# Minibinder design against a Rhodobacterales DUF4864 protein

The target is a DUF4864 domain-containing protein from Rhodobacterales, possibly just one domain of it. Its site spans a helical patch, a set of strands and the adjoining loops.

Target sequence: MRQTLLALTLSLSLGTAAFSQDNPIATTITDQIAALQADDFDTAFSYASPNIKRLFGTPERFGQMVRDGYPMVHRPAEVTMLDQSQRDGRILQRVMIRDQSGRVHMLAYQMIETDQGWQINGVQLLRAPEVGV

Starting binder, 76 residues: DEMLLPYARASFQSLEYALYDNEDEVEDEAIKRPIDAFEKAKEKYGNSDDEELRRELEELEPMYERMKRVYERRQQ

Modelled complex:
């Protein structure tokens, strides 16, 4: 009598399909900020758009601009992604940054999509939201 | 210093979008800084023999003039 064993068709042992609705814009921004925190200006500059790369020329000049003009982006204590808007095929991502002194800054990141992925084409400081105590 | 023109250009480009979508949220100082940077660069490099610097100043002049008008209107 040749009754075979049950077929072990456990073909799907990896049912952990994480629904990664990754926000590639948010990932790009947080990855650049992490590189800036590490003073890895080569990596941080790689996320800059072609226009920003042309304007500053080198990672060192870009890093100097960030240190001098955007110290809250260079050394944030907390980073929070907020809403987005779109204009003329460009995305504005609002980002709230709390700096090391506890001051809150609101920023608008101009994002463009390139063959290299999403890149940062500009950053603008906005009025901080009103803080209730 | 050597970052004045790159800073002014990047800031003016960013401001044009921010003022369109978030005008009331843009602080006066955020407009004034790149204006001051451009004016300082023009003082330093306006008579330079470097043709590339003169061309960059000329290219930025329209953006500077627009941002200066925006800033001046806010001071009234």
């Amino acid at each position: 009598m040749r009754q075979t064993l049950l077929a072990l068709t456990l073909s799907l042992s990896l049912g952990t399909a994480a629904f990664s609705q990754d926000n590639p814009i948010a990932t790009t921004i947080t990855d650049q900020i992490a590189a800036l925190q590490a003073d890895d200006f080569d990596t941080a500059f790689s996320y800059a758009s072609p226009n920003i790369k042309r304007l500053f020329g080198t990672p060192e000049r870009f890093g100097q601009m960030v240190r001098d003009g955007y110290p809250m982006v260079h050394r944030p204590a907390e980073v929070t992604m907020l809403d987005q808007s779109q204009r003329d095929g460009r995305i504005l991502q609002r980002v709230m940054i709390r700096d090391q002194s506890g001051r809150v800054h609101m920023l608008a990141y101009q994002m463009i999509e390139t063959d290299q992925g999403w890149q940062i084409n500009g950053v603008q400081l906005l009025r901080a939201p009103e803080v209730g105590v | 210093d050597e970052m004045l023109l790159p800073y002014a250009r990047a800031s003016f480009q960013s401001l044009e979008y921010a003022l369109y979508d978030n005008e009331d949220e843009v602080e006066d100082e955020a407009i004034k800084r790149p204006i001051d940077a451009f004016e300082k660069a023009k003082e330093k490099y306006g008579n330079s023999d470097d043709e590339e610097l003169r061309r960059e100043l000329e290219e930025l002049e329209p953006m500077y003039e627009r941002m200066k008008r925006v800033y001046e209107r806010r001071q009234q």

All structures and outcomes here are model predictions, untested by experiment. Each variant is made from the best design so far and compared with it. Binder residues discussed are numbered below 50, and target residues above 50.

## The first helix and its flanking loops

S14L/Y20D counts as a predicted loss for binding. Both substitutions lie in the binder's first helix. Neither the starting design nor this variant docks convincingly, so contacts cannot explain the difference, and the starting design stays.

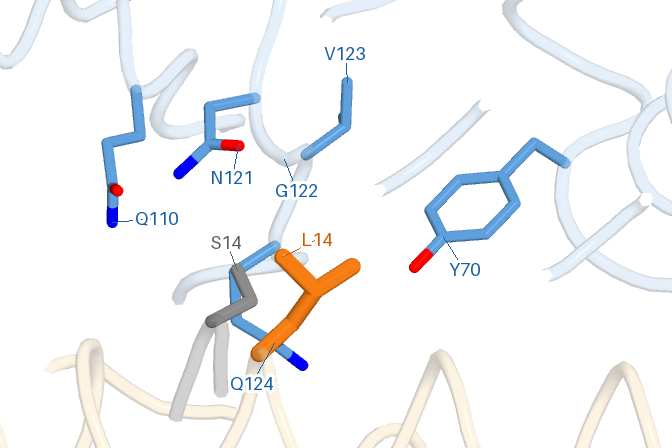
S14L near target Tyr70 and Gln124, with the old side chain in gray, the new one in orange and target residues in blue. Only one of the repeated predictions is pictured each time, with dashes for its possible hydrogen bonds; the text follows the consensus of the predictions, so the two can differ.

The E2D/Y20E variant is a stronger predicted binder and becomes the best design so far. The binder now takes a defined position. Asp2, in its opening loop, makes a salt bridge and a backbone hydrogen bond with target Arg61, while Glu20 grazes target Arg87 and Arg90. Acids plausibly suit these basic spots, though neither substitution is tested alone.

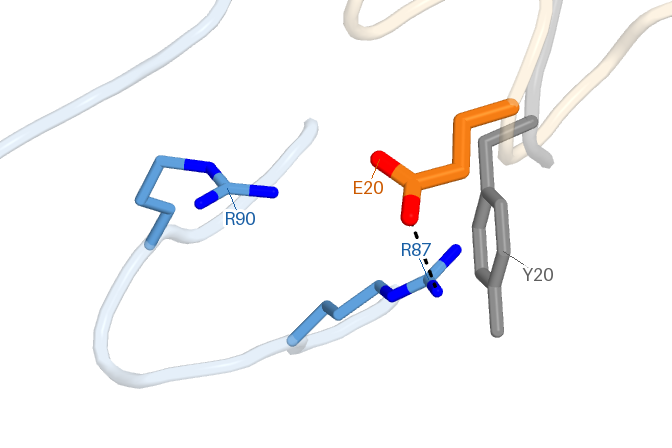
Y20E beside target Arg87 and Arg90.

Modeling suggests that with P6M/V26Q the binder loses much of its affinity, and the pair is dropped. Pro6 in the first helix rests on target Phe56, and Val26 in the following loop brushes target Gln124, Leu126 and Arg127. The variant has no reliable placement. Proline rings stack well on aromatics, so flexible methionine may be a poor replacement.

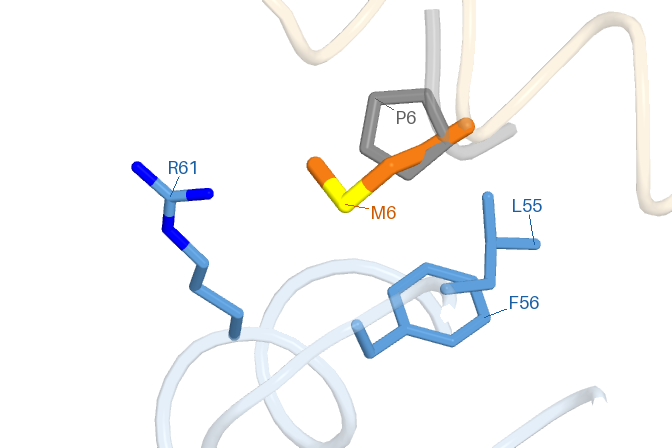
P6M near target Leu55, Phe56 and Arg61.

L15Q/E25K weakens predicted binding and is set aside. Binder Leu15 lies against target Gln124. Binder Glu25, in the loop, forms a salt bridge with target Arg94, leans on Leu126 and hydrogen-bonds to Arg127, backbone to backbone. The variant loses its defined docking, perhaps because lysine brings positive charge among arginines, or because glutamine replaces a hydrophobic contact.

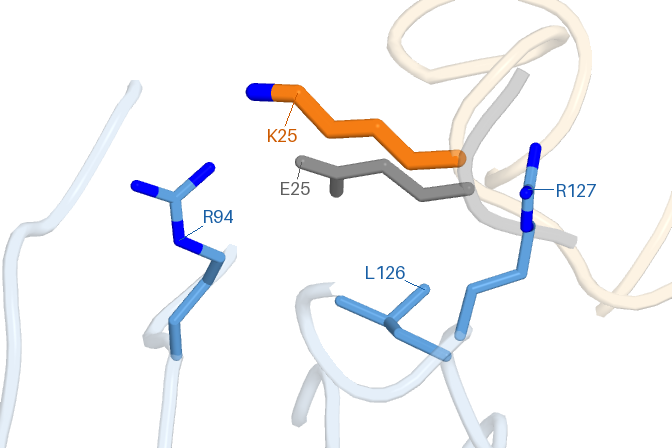
E25K among target Arg94, Leu126 and Arg127.

S11N/E25M is a predicted winner, and both substitutions carry forward. Ser11 in the first helix only skims target Gln124, whereas the longer Asn11 hydrogen-bonds to target Tyr70. Met25 gives up the Arg94 salt bridge but keeps the backbone bond and nestles against target Met106 and Leu126. Binder Asn22 also reaches Leu126. The gain could come from the new hydrogen bond, the packing or both.

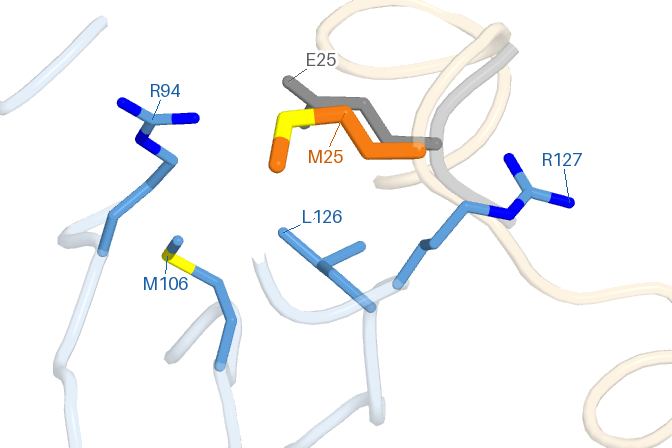
E25M with target Arg94, Met106, Leu126 and Arg127.

The M3Y/P6L variant is a far weaker predicted binder and is not kept. Binder Met3 fits against target Phe56, Arg61, Gln64 and Met65, with Pro6 also covering Phe56. After substitution the model cannot place the binder with confidence. Tyrosine may be too bulky here, and the loss of Pro6 is again a suspect.

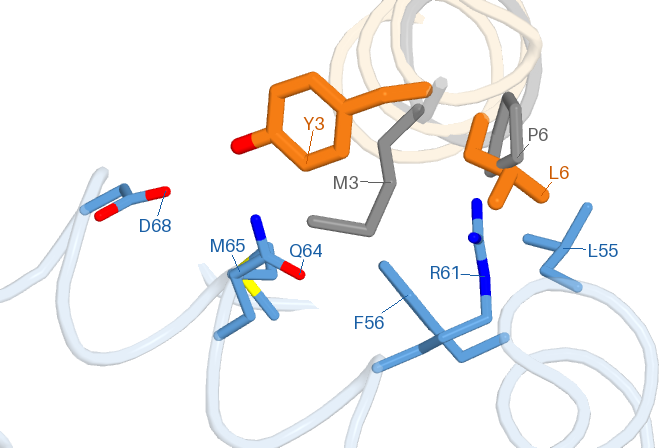
M3Y/P6L facing target Phe56, Arg61, Gln64 and Met65.

With Q13R/D24E, modeled affinity falls sharply, and the pair is discarded. Gln13 in the first helix hydrogen-bonds to target Asn51, and loop residue Asp24 makes a backbone hydrogen bond with target Arg127. The variant's docking is uncertain. Glutamate keeps the charge at 24, so the long, positive arginine seems the likelier cause.

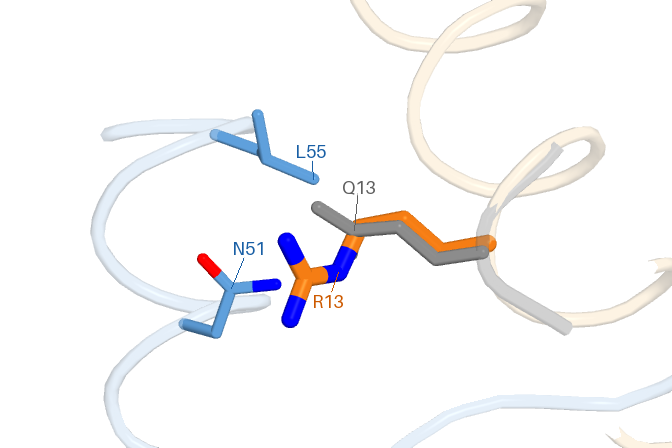
Q13R near target Asn51 and Leu55.

## Contacts along the target's strands and helices

D21E/D24K weakens predicted binding and is left behind. Asp21, late in the first helix, touches target Leu92 and forms a salt bridge with Arg87. Glu21 keeps Leu92 but trades the bridge for a hydrogen bond to target Ser85. Lys24 retains the backbone bond to Arg127, yet adds positive charge near that arginine. The Asn22–Leu126 and Met25–Met106 contacts also disappear.

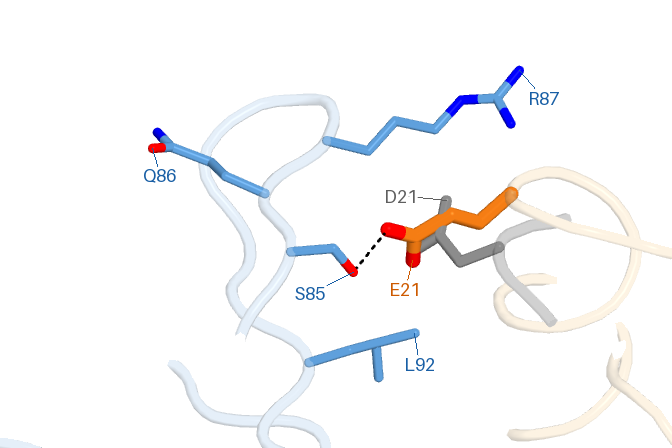
D21E alongside target Ser85, Arg87 and Leu92.

P6W/D21I counts as a heavy predicted loss and is rejected. It puts a bulky indole where Pro6 meets target Phe56 and removes the acid that pairs with target Arg87. No dependable docking remains, as with the other Pro6 replacements, although each comes with a second substitution.

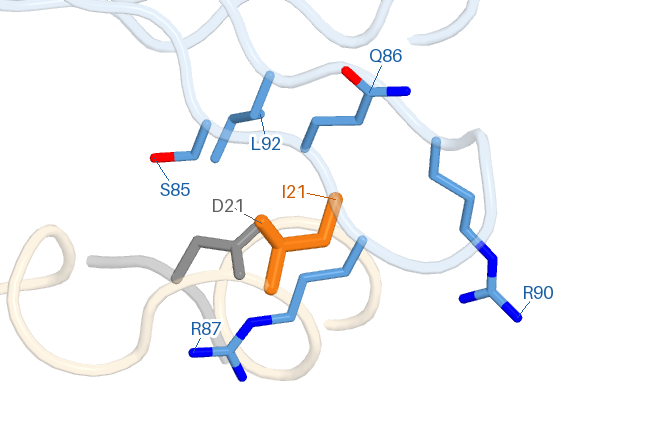
D21I near target Arg87, Arg90 and Leu92.

The D2E/E20Y variant, which restores the starting residues, is a weaker predicted binder and is not retained. Either acid at position 2 only grazes target Arg61 here. Tyr20 lies against target Arg87, as Glu20 does, but cannot form the salt bridge to Arg90. That pairing appears worth having even though Glu20 also sits near the like-charged target Asp88.

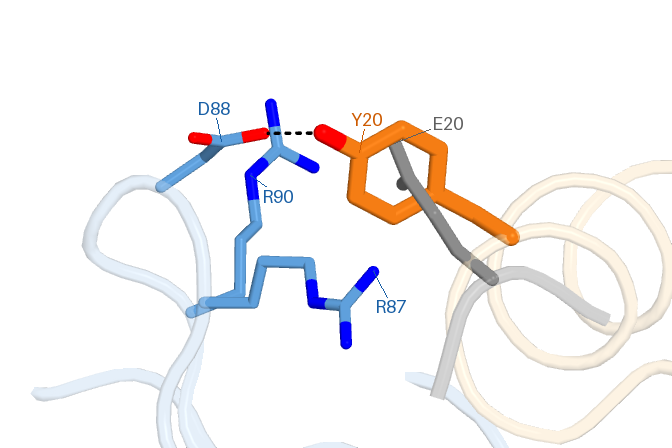
E20Y beside target Arg87, Asp88 and Arg90.

Modeling suggests that M3E/Y17T costs affinity, so neither substitution stays. Glu3 gains a salt bridge to target Arg61 but loses methionine's broad packing. In the first helix, Tyr17 covers target Arg90, Leu92 and Gln110, whereas Thr17 only hydrogen-bonds to Gln110. The new polar bonds apparently do not make up for the lost nonpolar contact.

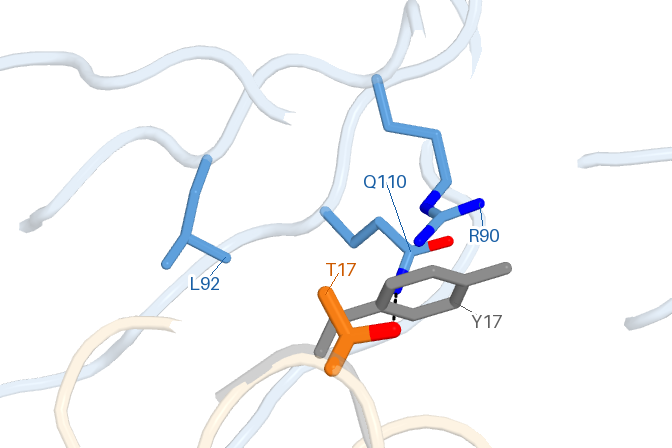
Y17T facing target Arg90, Leu92 and Gln110.

R9K/E20G lowers predicted affinity and is dropped. Lys9 in the first helix rests on target Leu55 just as Arg9 does. Gly20 loses the Arg90 salt bridge and scarcely reaches Arg87, and glycine also tends to destabilize helices. Asp2 regains its bridge to Arg61, but the Asn22–Leu126 and Met25–Met106 contacts go. Position 20 is the more likely source of the loss.

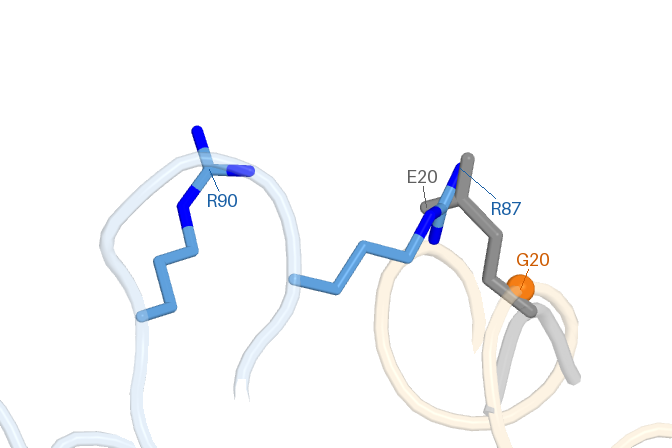
E20G near target Arg87 and Arg90.

Y17V/E27A is a predicted winner by a wide margin and becomes the best design so far. Val17 keeps tyrosine's contacts with target Arg90, Leu92 and Gln110 using much less bulk. Valine resembles threonine in shape, which hints that nonpolar character matters here. In the loop, Glu27 leans on target Arg127, while Ala27 sits against Leu125 and Leu126 and bonds to Leu125, backbone to backbone.

Binder Asn11 adds hydrogen bonds to target Gln124, and Asp2 forms a salt bridge with Arg61, although binder residues 20, 22 and 25 lose some packing. The smaller side chains may let the binder settle closer, but their shares of the gain cannot be separated.

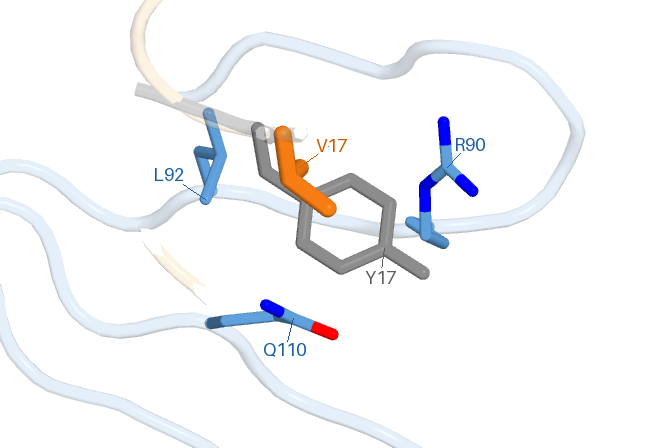
Y17V with target Arg90, Leu92 and Gln110.

## The helix-connecting loop and surrounding contacts

The D21I/R33M variant is a weaker predicted binder and is set aside. Ile21 touches target Arg87 and Leu92 but loses aspartate's hydrogen bonds with Ser85 and Arg87. Arg33, in the binder's second helix, hydrogen-bonds to the backbone of target Gly69, which Met33 merely brushes. The Asp2 salt bridge, an Asn11–Gln124 bond and the Val17–Leu92 contact also go. Positions 21 and 33 seem to benefit from polar groups.

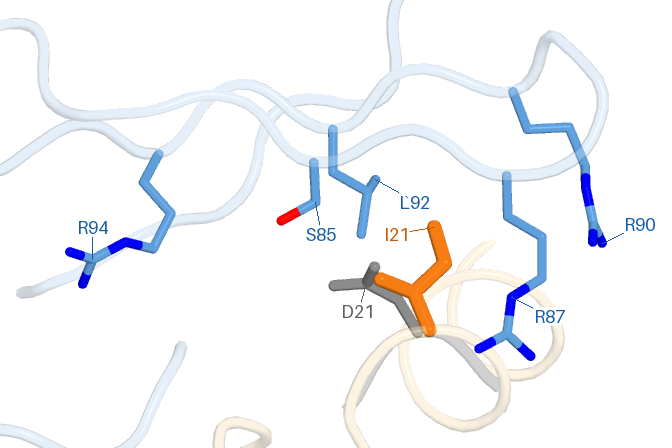
D21I among target Ser85, Arg87, Leu92 and Arg94.

With A10T/V26K, modeled affinity drops steeply, and the pair is discarded. Ala10 in the first helix sits against target Phe56, while Val26 lightly touches target Leu125, Leu126 and Arg127. The variant has no trustworthy docking. Branched threonine may crowd Phe56, or the loop may depend on valine, since V26Q also accompanies a large loss.

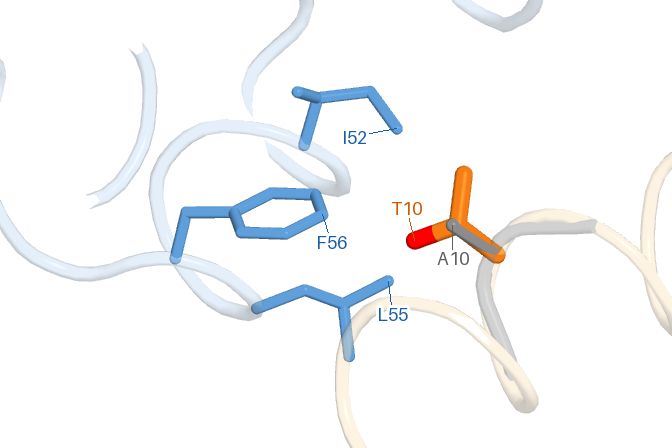
A10T laid onto the earlier design's pose, near target Ile52, Leu55 and Phe56.

R9M/R33V weakens predicted binding and is not kept. Met9 preserves the contact with target Leu55, but short, nonpolar Val33 loses the Gly69 bond and any lasting hold on the target. Binder Asn11 and Ser14 lose contacts with target Gln124, while Asp2 and Ala27 gain contacts with Arg61 and Arg127, respectively. Together with R33M, this suggests that arginine's reach and hydrogen bonding matter.

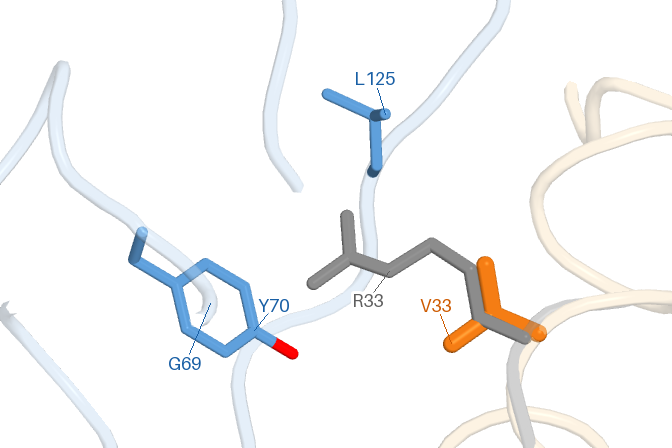
R33V near target Gly69, Tyr70 and Leu125.

M3L/M25E counts as a predicted gain and carries forward. Leu3 keeps methionine's contacts with target Arg61 and Gln64 and adds Met65. Glu25 restores the Arg94 salt bridge while holding on to Leu126 and the Arg127 backbone. Asp2 swaps its salt bridge for a backbone bond to Arg61, and Asn11 loses its backbone bond to Gln124. Position 25 has now changed in both directions within improved variants, so either residue seems acceptable.

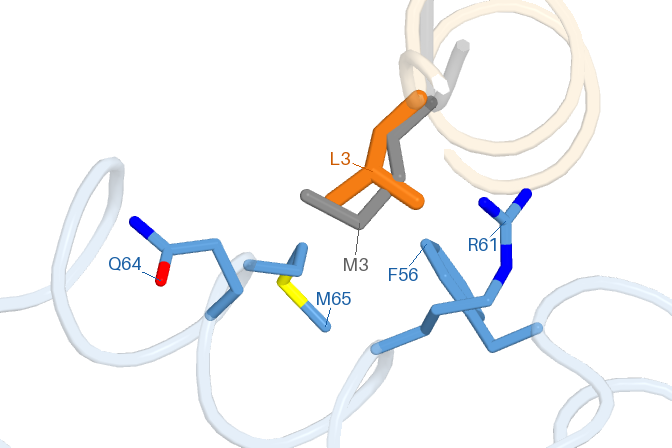
M3L facing target Phe56, Arg61, Gln64 and Met65.

The D21E/E43A variant is about equal to the best design so far in predicted binding and does not replace it. Glu21 keeps the Ser85 hydrogen bond and Leu92 contact but loses aspartate's salt bridge to target Arg94. Position 43, in the second helix, makes no lasting target contact either way. Asn11 regains its backbone bond to Gln124, while the Asp2–Arg61 bond and Tyr7–Met65 contact lapse. This tolerance of glutamate points toward Lys24 as the problem in D21E/D24K.

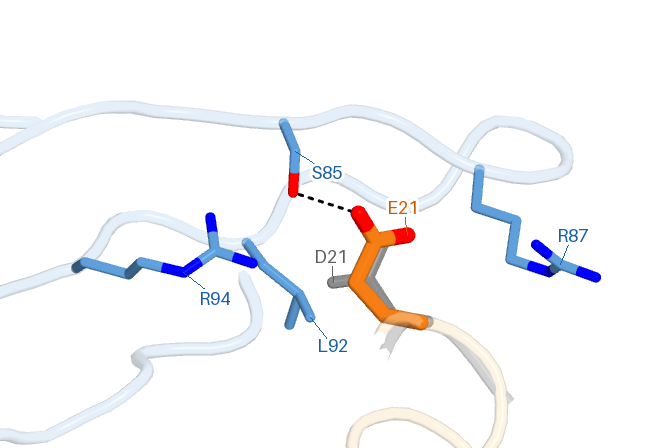
D21E beside target Ser85, Arg87, Leu92 and Arg94.

## The full interface

The best design overall carries E2D/M3L/S11N/Y17V/Y20E/E27A. It docks confidently and is predicted to bind far better than the starting design.

Final sequence: DDLLLPYARANFQSLEVALEDNEDEVADEAIKRPIDAFEKAKEKYGNSDDEELRRELEELEPMYERMKRVYERRQQ

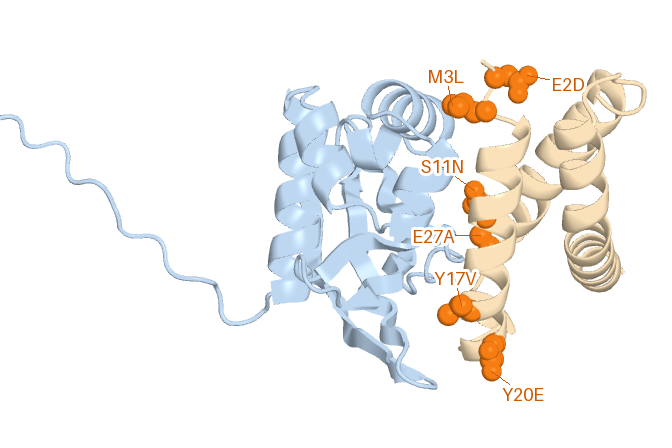
The final complex, with the target in pale blue, the binder in pale orange and side chains that differ from the start as orange spheres.

## What the target wants

Because substitutions come in pairs, each preference is an inference. On the target's helical patch, the predictions favor compact nonpolar binder residues: Pro6 and Ala10 on Phe56, and Leu3 against Arg61, Gln64 and Met65. They also favor hydrogen bonds from binder Asn11, Gln13, Ser14 and Arg33 to target Tyr70, Asn51, Gln124 and the Gly69 backbone, respectively.

Along the strands, they favor nonpolar Val17 on target Leu92, with acids nearby: Glu20 for Arg90, and aspartate or glutamate at 21 near Ser85 and Arg94. The binder's loop does best with glutamate or methionine at 25, valine at 26 and a small Ala27, its backbone bonded to target Leu125 and Arg127.

The predictions argue against replacing Pro6 or Val26, enlarging Ala10, putting tyrosine at 3 or polar residues at 3 and 17, and removing the polar groups at 20, 21 and 33. They also disfavor new positive charge at 13 or in the loop facing the target's arginines.